# Mutating a minibinder against a helix-turn-helix regulator

The target is a helix-turn-helix transcriptional regulator from Myxococcota, or possibly one domain of it.

Target sequence: MSRPTNSFGRHVRSCRRARGQTQEELAESCGLSADTIRRLEQGSFSPSLDTLRKLCKGLDLRLSTLFEGFELGERDARREFSDAIDFLTVEEQRVLFQFLALLRGRLSPSEA

The starting design is a 63-residue minibinder with three helices.

Starting binder sequence: SMFEELKAFMRKVGSPDMVMRIHRTAKRLARLAGSKQLLNLLVGIQPTIKAAYKEVKAEFEAQ

Backbone model:
Amino acid sequence: MSRPTNSFGRHVRSCRRARGQTQEELAESCGLSADTIRRLEQGSFSPSLDTLRKLCKGLDLRLSTLFEGFELGERDARREFSDAIDFLTVEEQRVLFQFLALLRGRLSPSEA
Amino acid sequence: SMFEELKAFMRKVGSPDMVMRIHRTAKRLARLAGSKQLLNLLVGIQPTIKAAYKEVKAEFEAQ
């Protein structure tokens, strides 16, 4: 790519912003430093496969989904949704529904 | 309060770390599904759930 570091870094930033995360929050999720996330998004270095694996775990994306979005220039909501579900165990899915029920039952009466 | 409810939920689940992962996933799913109301709710509780996490995490590590 004529500007691969800039282009990939912008894609990573897009993924992070789509999740409403700060660079610090993403770094915590990935087990990376905030400086590493900042430099990656700025195109300051080419990440190793190990760094990419950590990044994908923090984003709840498969490597294939991350690179497909980068290569196509657009994110695939169906693949991303499937990835997010697939990273959950059956127990975690159960906890997810209980969590959502807690929020709806607790906060909904304010203007209903 | 929401803070107390979130702490109780983390204790019931037995893993404050899991609940933080679930919150992150819920925000992502809400965003992907286009549910702005649910997303605003999930984003709005972020400082509260982080505070609940710190307290419950410390409780679990003290045991």

The site is largely helical. Its hydrophobic surface includes target residues F81, I85, V95, L96, F99, L102 and L103, alongside the charged R19, D60, E80, E92 and R106. All structures and binding verdicts here are computed, with no experiment behind them.

Each round makes one mutation in the incumbent, the best design so far, and compares the two.

## Round 1: F to L at position 9

Binder F9, in helix 1, rests against target V95, Q98, F99 and L102. What happens with a smaller leucine?

Result: Predicted binding is about the same, and F9 stays. Leucine reaches only F99 and L102, but binder L6 and I45 now meet F99, with I45 leaving L103. This repacking may offset the missing ring.

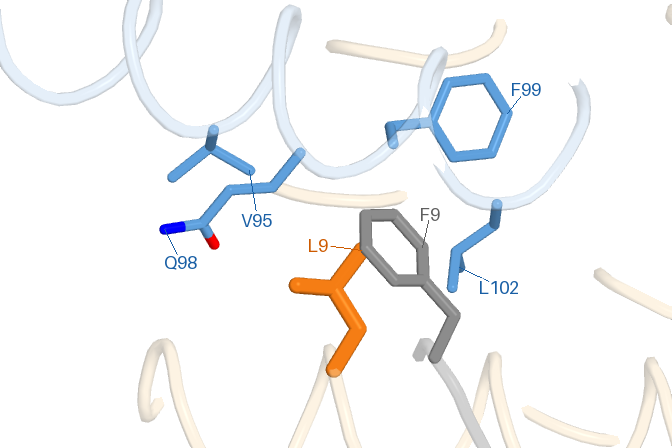
F9L beside target V95, Q98, F99 and L102, with the old side chain gray, the new one orange and target residues blue. In every panel, a dashed line is a polar contact in that particular model; some don't hold up in repeat predictions, and the text doesn't count them.

## Round 2: S to E at position 1

The binder's first residue only grazes target R106. How does a negative charge fare there?

Result: The mutation is predicted to be harmless, and is not kept. Glutamate also just grazes R106, forming no salt bridge, while binder L41 loses touch with target L103.

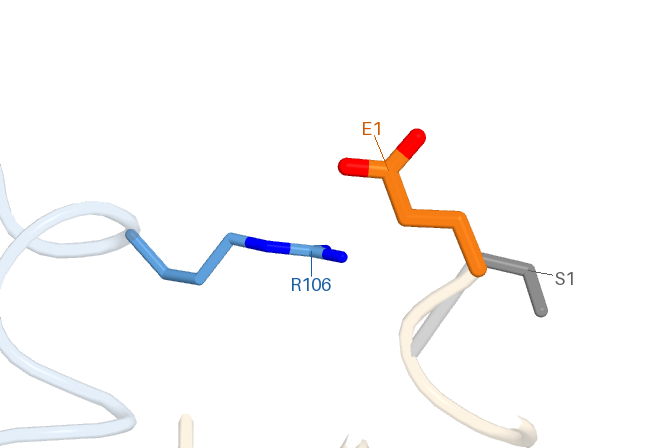
S1E near target R106, with the old binder superimposed on the new pose.

## Round 3: R to F at position 28

Binder R28, in helix 2, lies against the like-charged target R19 and hydrogen bonds to the backbone of L59. What does an uncharged ring do here?

Result: Predicted binding is essentially unchanged, so arginine remains. Phenylalanine sits against target R19, E80 and A84. Binder R24 gains contact with Q21, and L32 loses E80. Relief from charge repulsion may be cancelled by the lost hydrogen bond.

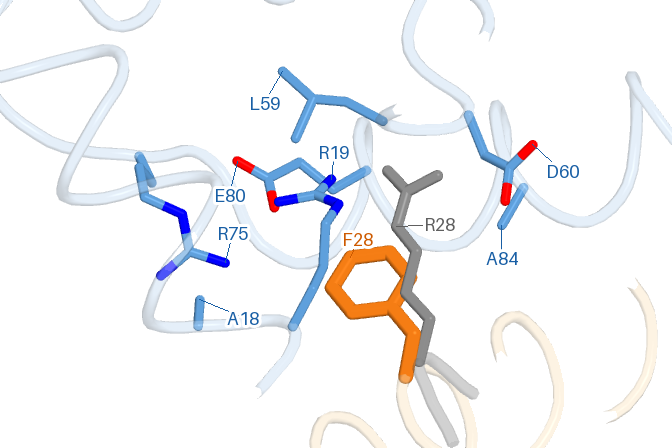
R28F among target residues including R19, L59, E80 and A84.

## Round 4: R to Y at position 31

Binder R31, further along helix 2, also touches target R19. How does tyrosine compare?

Result: It is neither a better nor a poorer predicted binder, and the incumbent stands. Tyrosine finds no lasting partner, which suggests the arginine's contact contributes little.

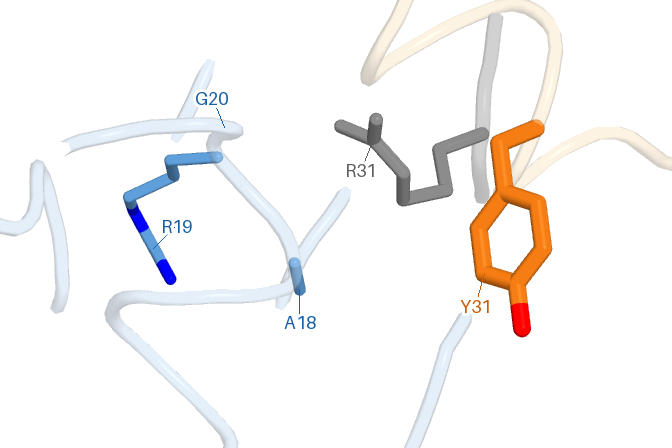
R31Y near target A18, R19 and G20.

## Round 5: E to H at position 5

In helix 1, binder E5 brushes target L102 and R106. Does histidine change anything?

Result: Predicted binding stays level, and E5 is retained. Histidine settles against both residues and hydrogen bonds to R106, so the contacts alone do not explain the tie.

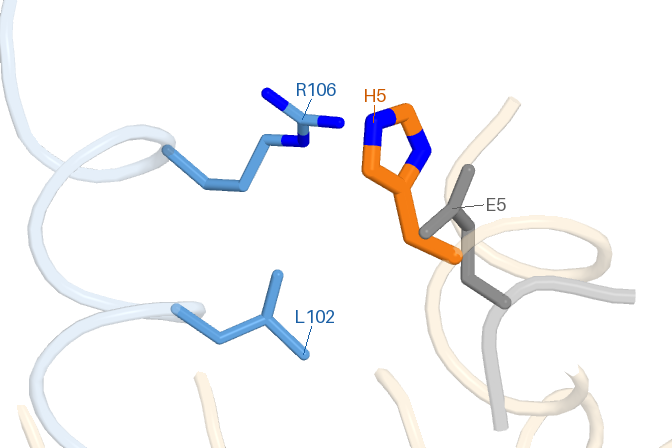
E5H beside target L102 and R106.

## Round 6: E to R at position 5

What if that same glutamate, lightly touching target L102 and R106, becomes a positive arginine?

Result: The charge reversal is predicted to be harmless, and is set aside. Arginine lies against L102 and no longer touches R106. With acidic, basic and ring side chains faring alike, this position seems permissive.

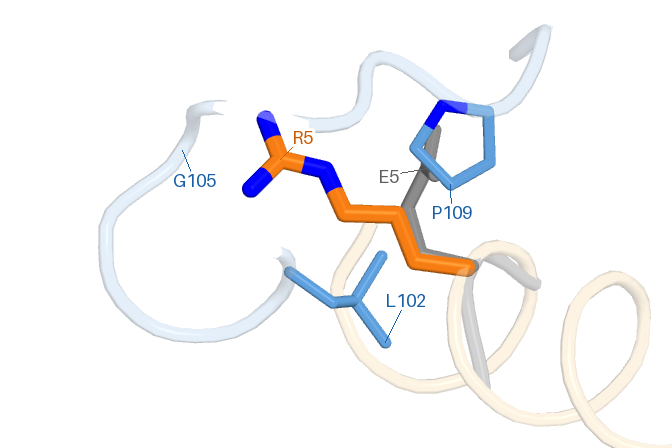
E5R near target L102, G105 and P109, with the old binder overlaid on the new pose.

## Round 7: I to L at position 49

Binder I49, in helix 3, contacts target F99. Does it matter where the side chain branches?

Result: There is no real change in predicted binding, and I49 stays. Leucine holds no consistent target contact. Other binder residues also surround F99, perhaps making this contact dispensable.

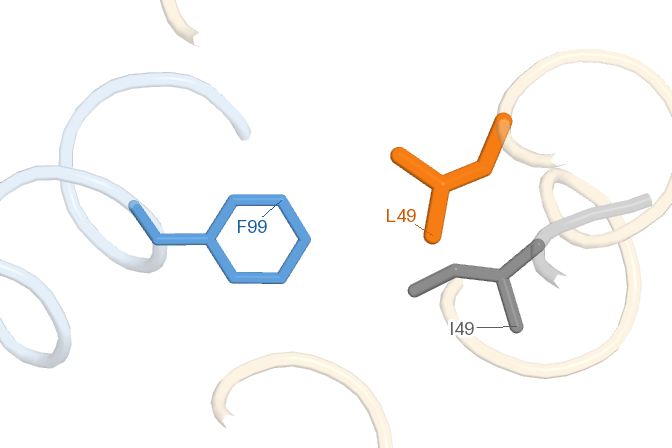
I49L beside target F99.

## Round 8: R to Y at position 28

The incumbent still has R28 against target R19, with its hydrogen bond to the L59 backbone. What does tyrosine make of this spot?

Result: The mutant is a better predicted binder and becomes the incumbent. Y28 nestles against target R19 and A84 and hydrogen bonds to R19 and E80. Phenylalanine also removed the like charge but only tied, so tyrosine's hydroxyl probably makes the difference, letting the ring both cover the surface and engage its polar groups.

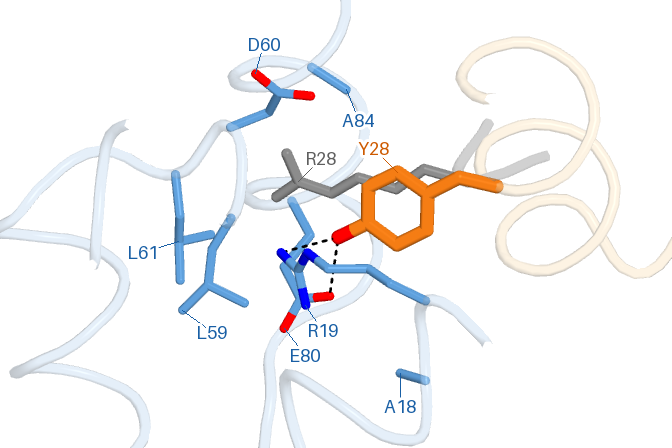
R28Y among target residues including R19, L59, E80 and A84.

## Round 9: S to R at position 35

Binder S35 sits in the loop between helices 2 and 3, with no regular target contact. What comes of a long, charged side chain?

Result: Predicted binding hardly moves, and serine is kept. Arginine finds no steady partner either, probably because the target is too distant. Elsewhere, binder L41 picks up target R106.

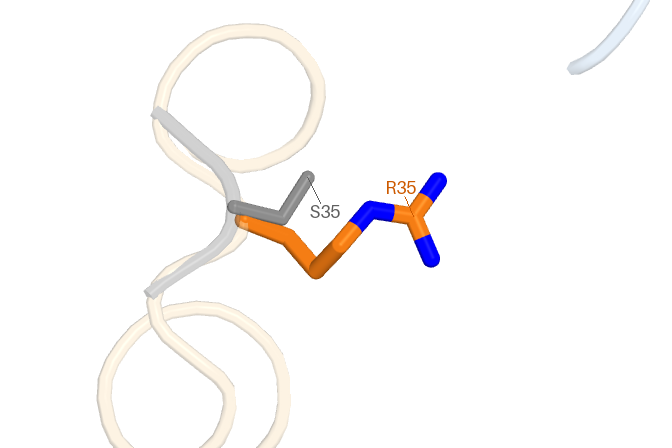
S35R, with no target residue close enough to be drawn.

## Round 10: A to K at position 26

Binder A26, in helix 2, touches target F99. How does lysine fare in its place?

Result: Predicted binding is far weaker, and the mutation is dropped. No reliable bound arrangement emerges, so the new contacts are unknown. A plausible explanation is that a long, charged side chain cannot fit against this hydrophobic surface, where alanine needs room only for a methyl group.

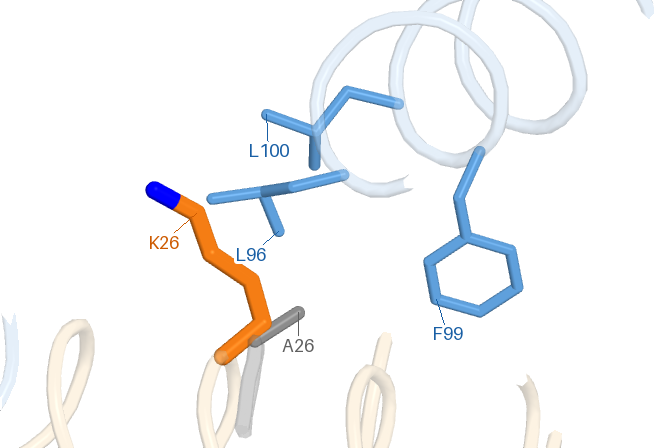
A26K with target L96, F99 and L100.

## Round 11: Y to P at position 28

Binder Y28 hydrogen bonds to target R19 and E80 and leans on R19 and A84. What follows when proline replaces it?

Result: This is a poorer predicted binder, so Y28 stays. Proline merely skims R19. Binder A26 also loses target F99, while L41 gains R106. Losing tyrosine's interactions is a likely cause, and proline, which lacks a backbone amide hydrogen, may disturb helix 2 as well.

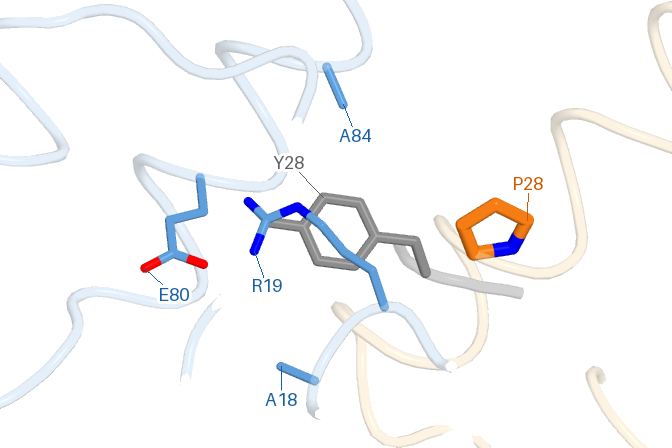
Y28P near target A18, R19, E80 and A84.

## Round 12: S to L at position 1

Binder S1 still has just a glancing contact with target R106. What about a hydrophobic residue here?

Result: Predicted binding is much as before, and serine remains. Leucine touches R106 just as faintly. As with glutamate, the chain's end seems too loosely engaged for its chemistry to matter.

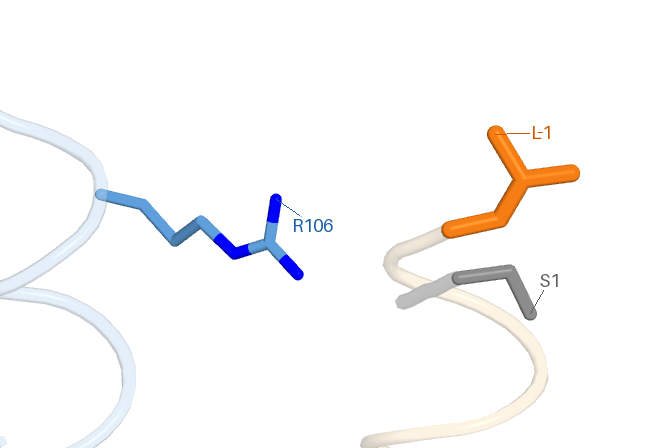
S1L near target R106.

## Round 13: T to K at position 25

Binder T25, in helix 2, sits against target L88. What does lysine do here?

Result: Predicted binding is stronger, and K25 joins Y28 in the new incumbent. Lysine gives up L88 and forms salt bridges with target D60 and E92. Its length and charge probably let it bridge acidic groups that threonine cannot. The same amino acid that fares badly next door at position 26 has oppositely charged partners here.

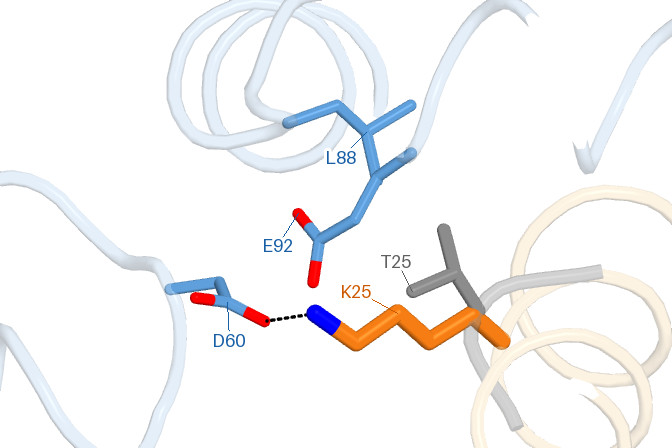
T25K with target D60, L88 and E92.

## Round 14: M to Y at position 2

Binder M2, at the start of helix 1, lies across target L102, L103 and R106. How does an aromatic side chain compare?

Result: The swap is predicted to be harmless, though it earns no place in the incumbent. Tyrosine keeps L103 and R106 but lets go of L102. Either large side chain apparently covers this patch adequately.

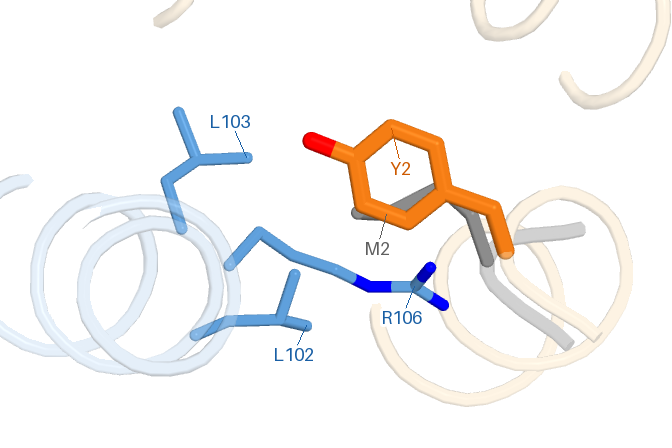
M2Y beside target L102, L103 and R106.

## Round 15: L to A at position 29

Binder L29, in helix 2, fits against target F81 and I85. What is the effect of shortening it to alanine?

Result: The mutation is predicted to be very harmful, and L29 is retained. Alanine scarcely reaches F81 and loses I85. Binder M18 also parts from target E91, and K25 loses its salt bridge to E92. Leucine therefore seems to fill a hydrophobic space and help seat the rest of the helix.

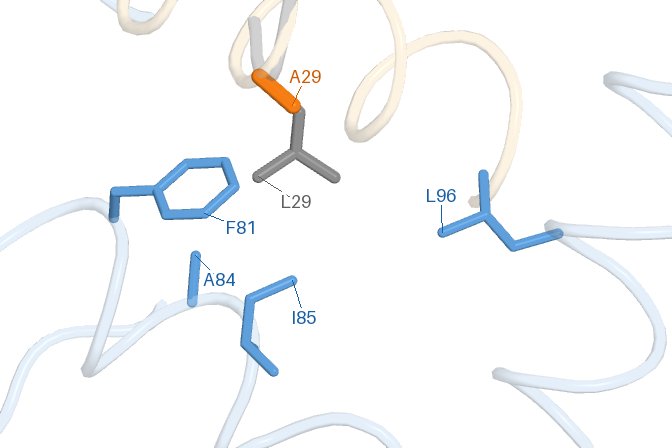
L29A among target F81, A84, I85 and L96.

## Round 16: L to I at position 6

Binder L6, in helix 1, makes only light contact with target F99 and L102. Does its isomer behave differently?

Result: Predicted binding is comparable, and leucine stays. Isoleucine keeps just a faint touch on L102, suggesting that this position adds little directly to the interface.

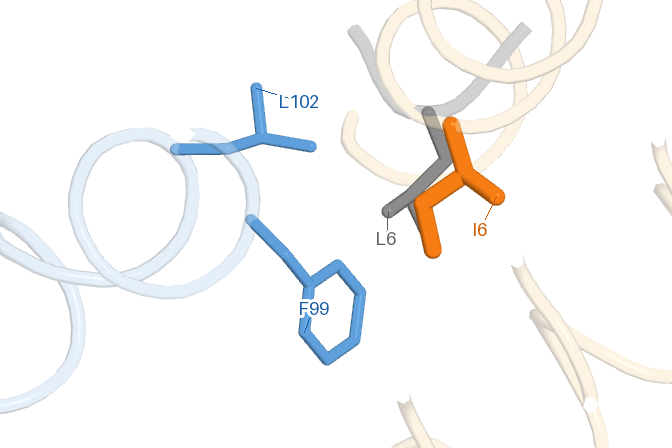
L6I near target F99 and L102.

## The final design

The best design overall carries R to Y at position 28 and T to K at position 25. It is a far better predicted binder than the starting design, and its interface is modelled with confidence.

Final binder sequence: SMFEELKAFMRKVGSPDMVMRIHRKAKYLARLAGSKQLLNLLVGIQPTIKAAYKEVKAEFEAQ

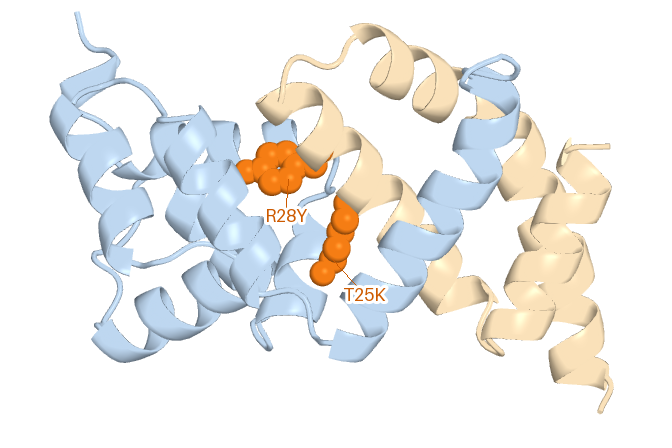
The final complex, with the target pale blue, the binder pale orange and the side chains that differ from the start as orange spheres.

## What this target wants from a binder

The predictions favor a hydrophobic center with well-matched polar side chains beside it, and helix 2 holds the most sensitive positions tested. Binder position 29 wants leucine's bulk against target F81 and I85. Position 28 does best with tyrosine, which offers a ring for target R19 and A84 and hydrogen bonds to R19 and E80. Position 25 favors a long, positive side chain that reaches target D60 and E92.

In the final model, binder F9, I22, H23, L42 and I49 surround target F99, while M2, L41, L42 and I45 cover L103 and L32 joins L29 on F81. Most of these were never mutated, so their individual importance is unknown. The substitutions tried at binder positions 1, 2, 5, 6, 9, 31, 35 and 49 make little predicted difference, even when contacts come or go.

The predictions argue against shrinking position 29, placing proline at 28, or putting lysine at 26, where small, uncharged alanine appears to suit the neighborhood of target F99.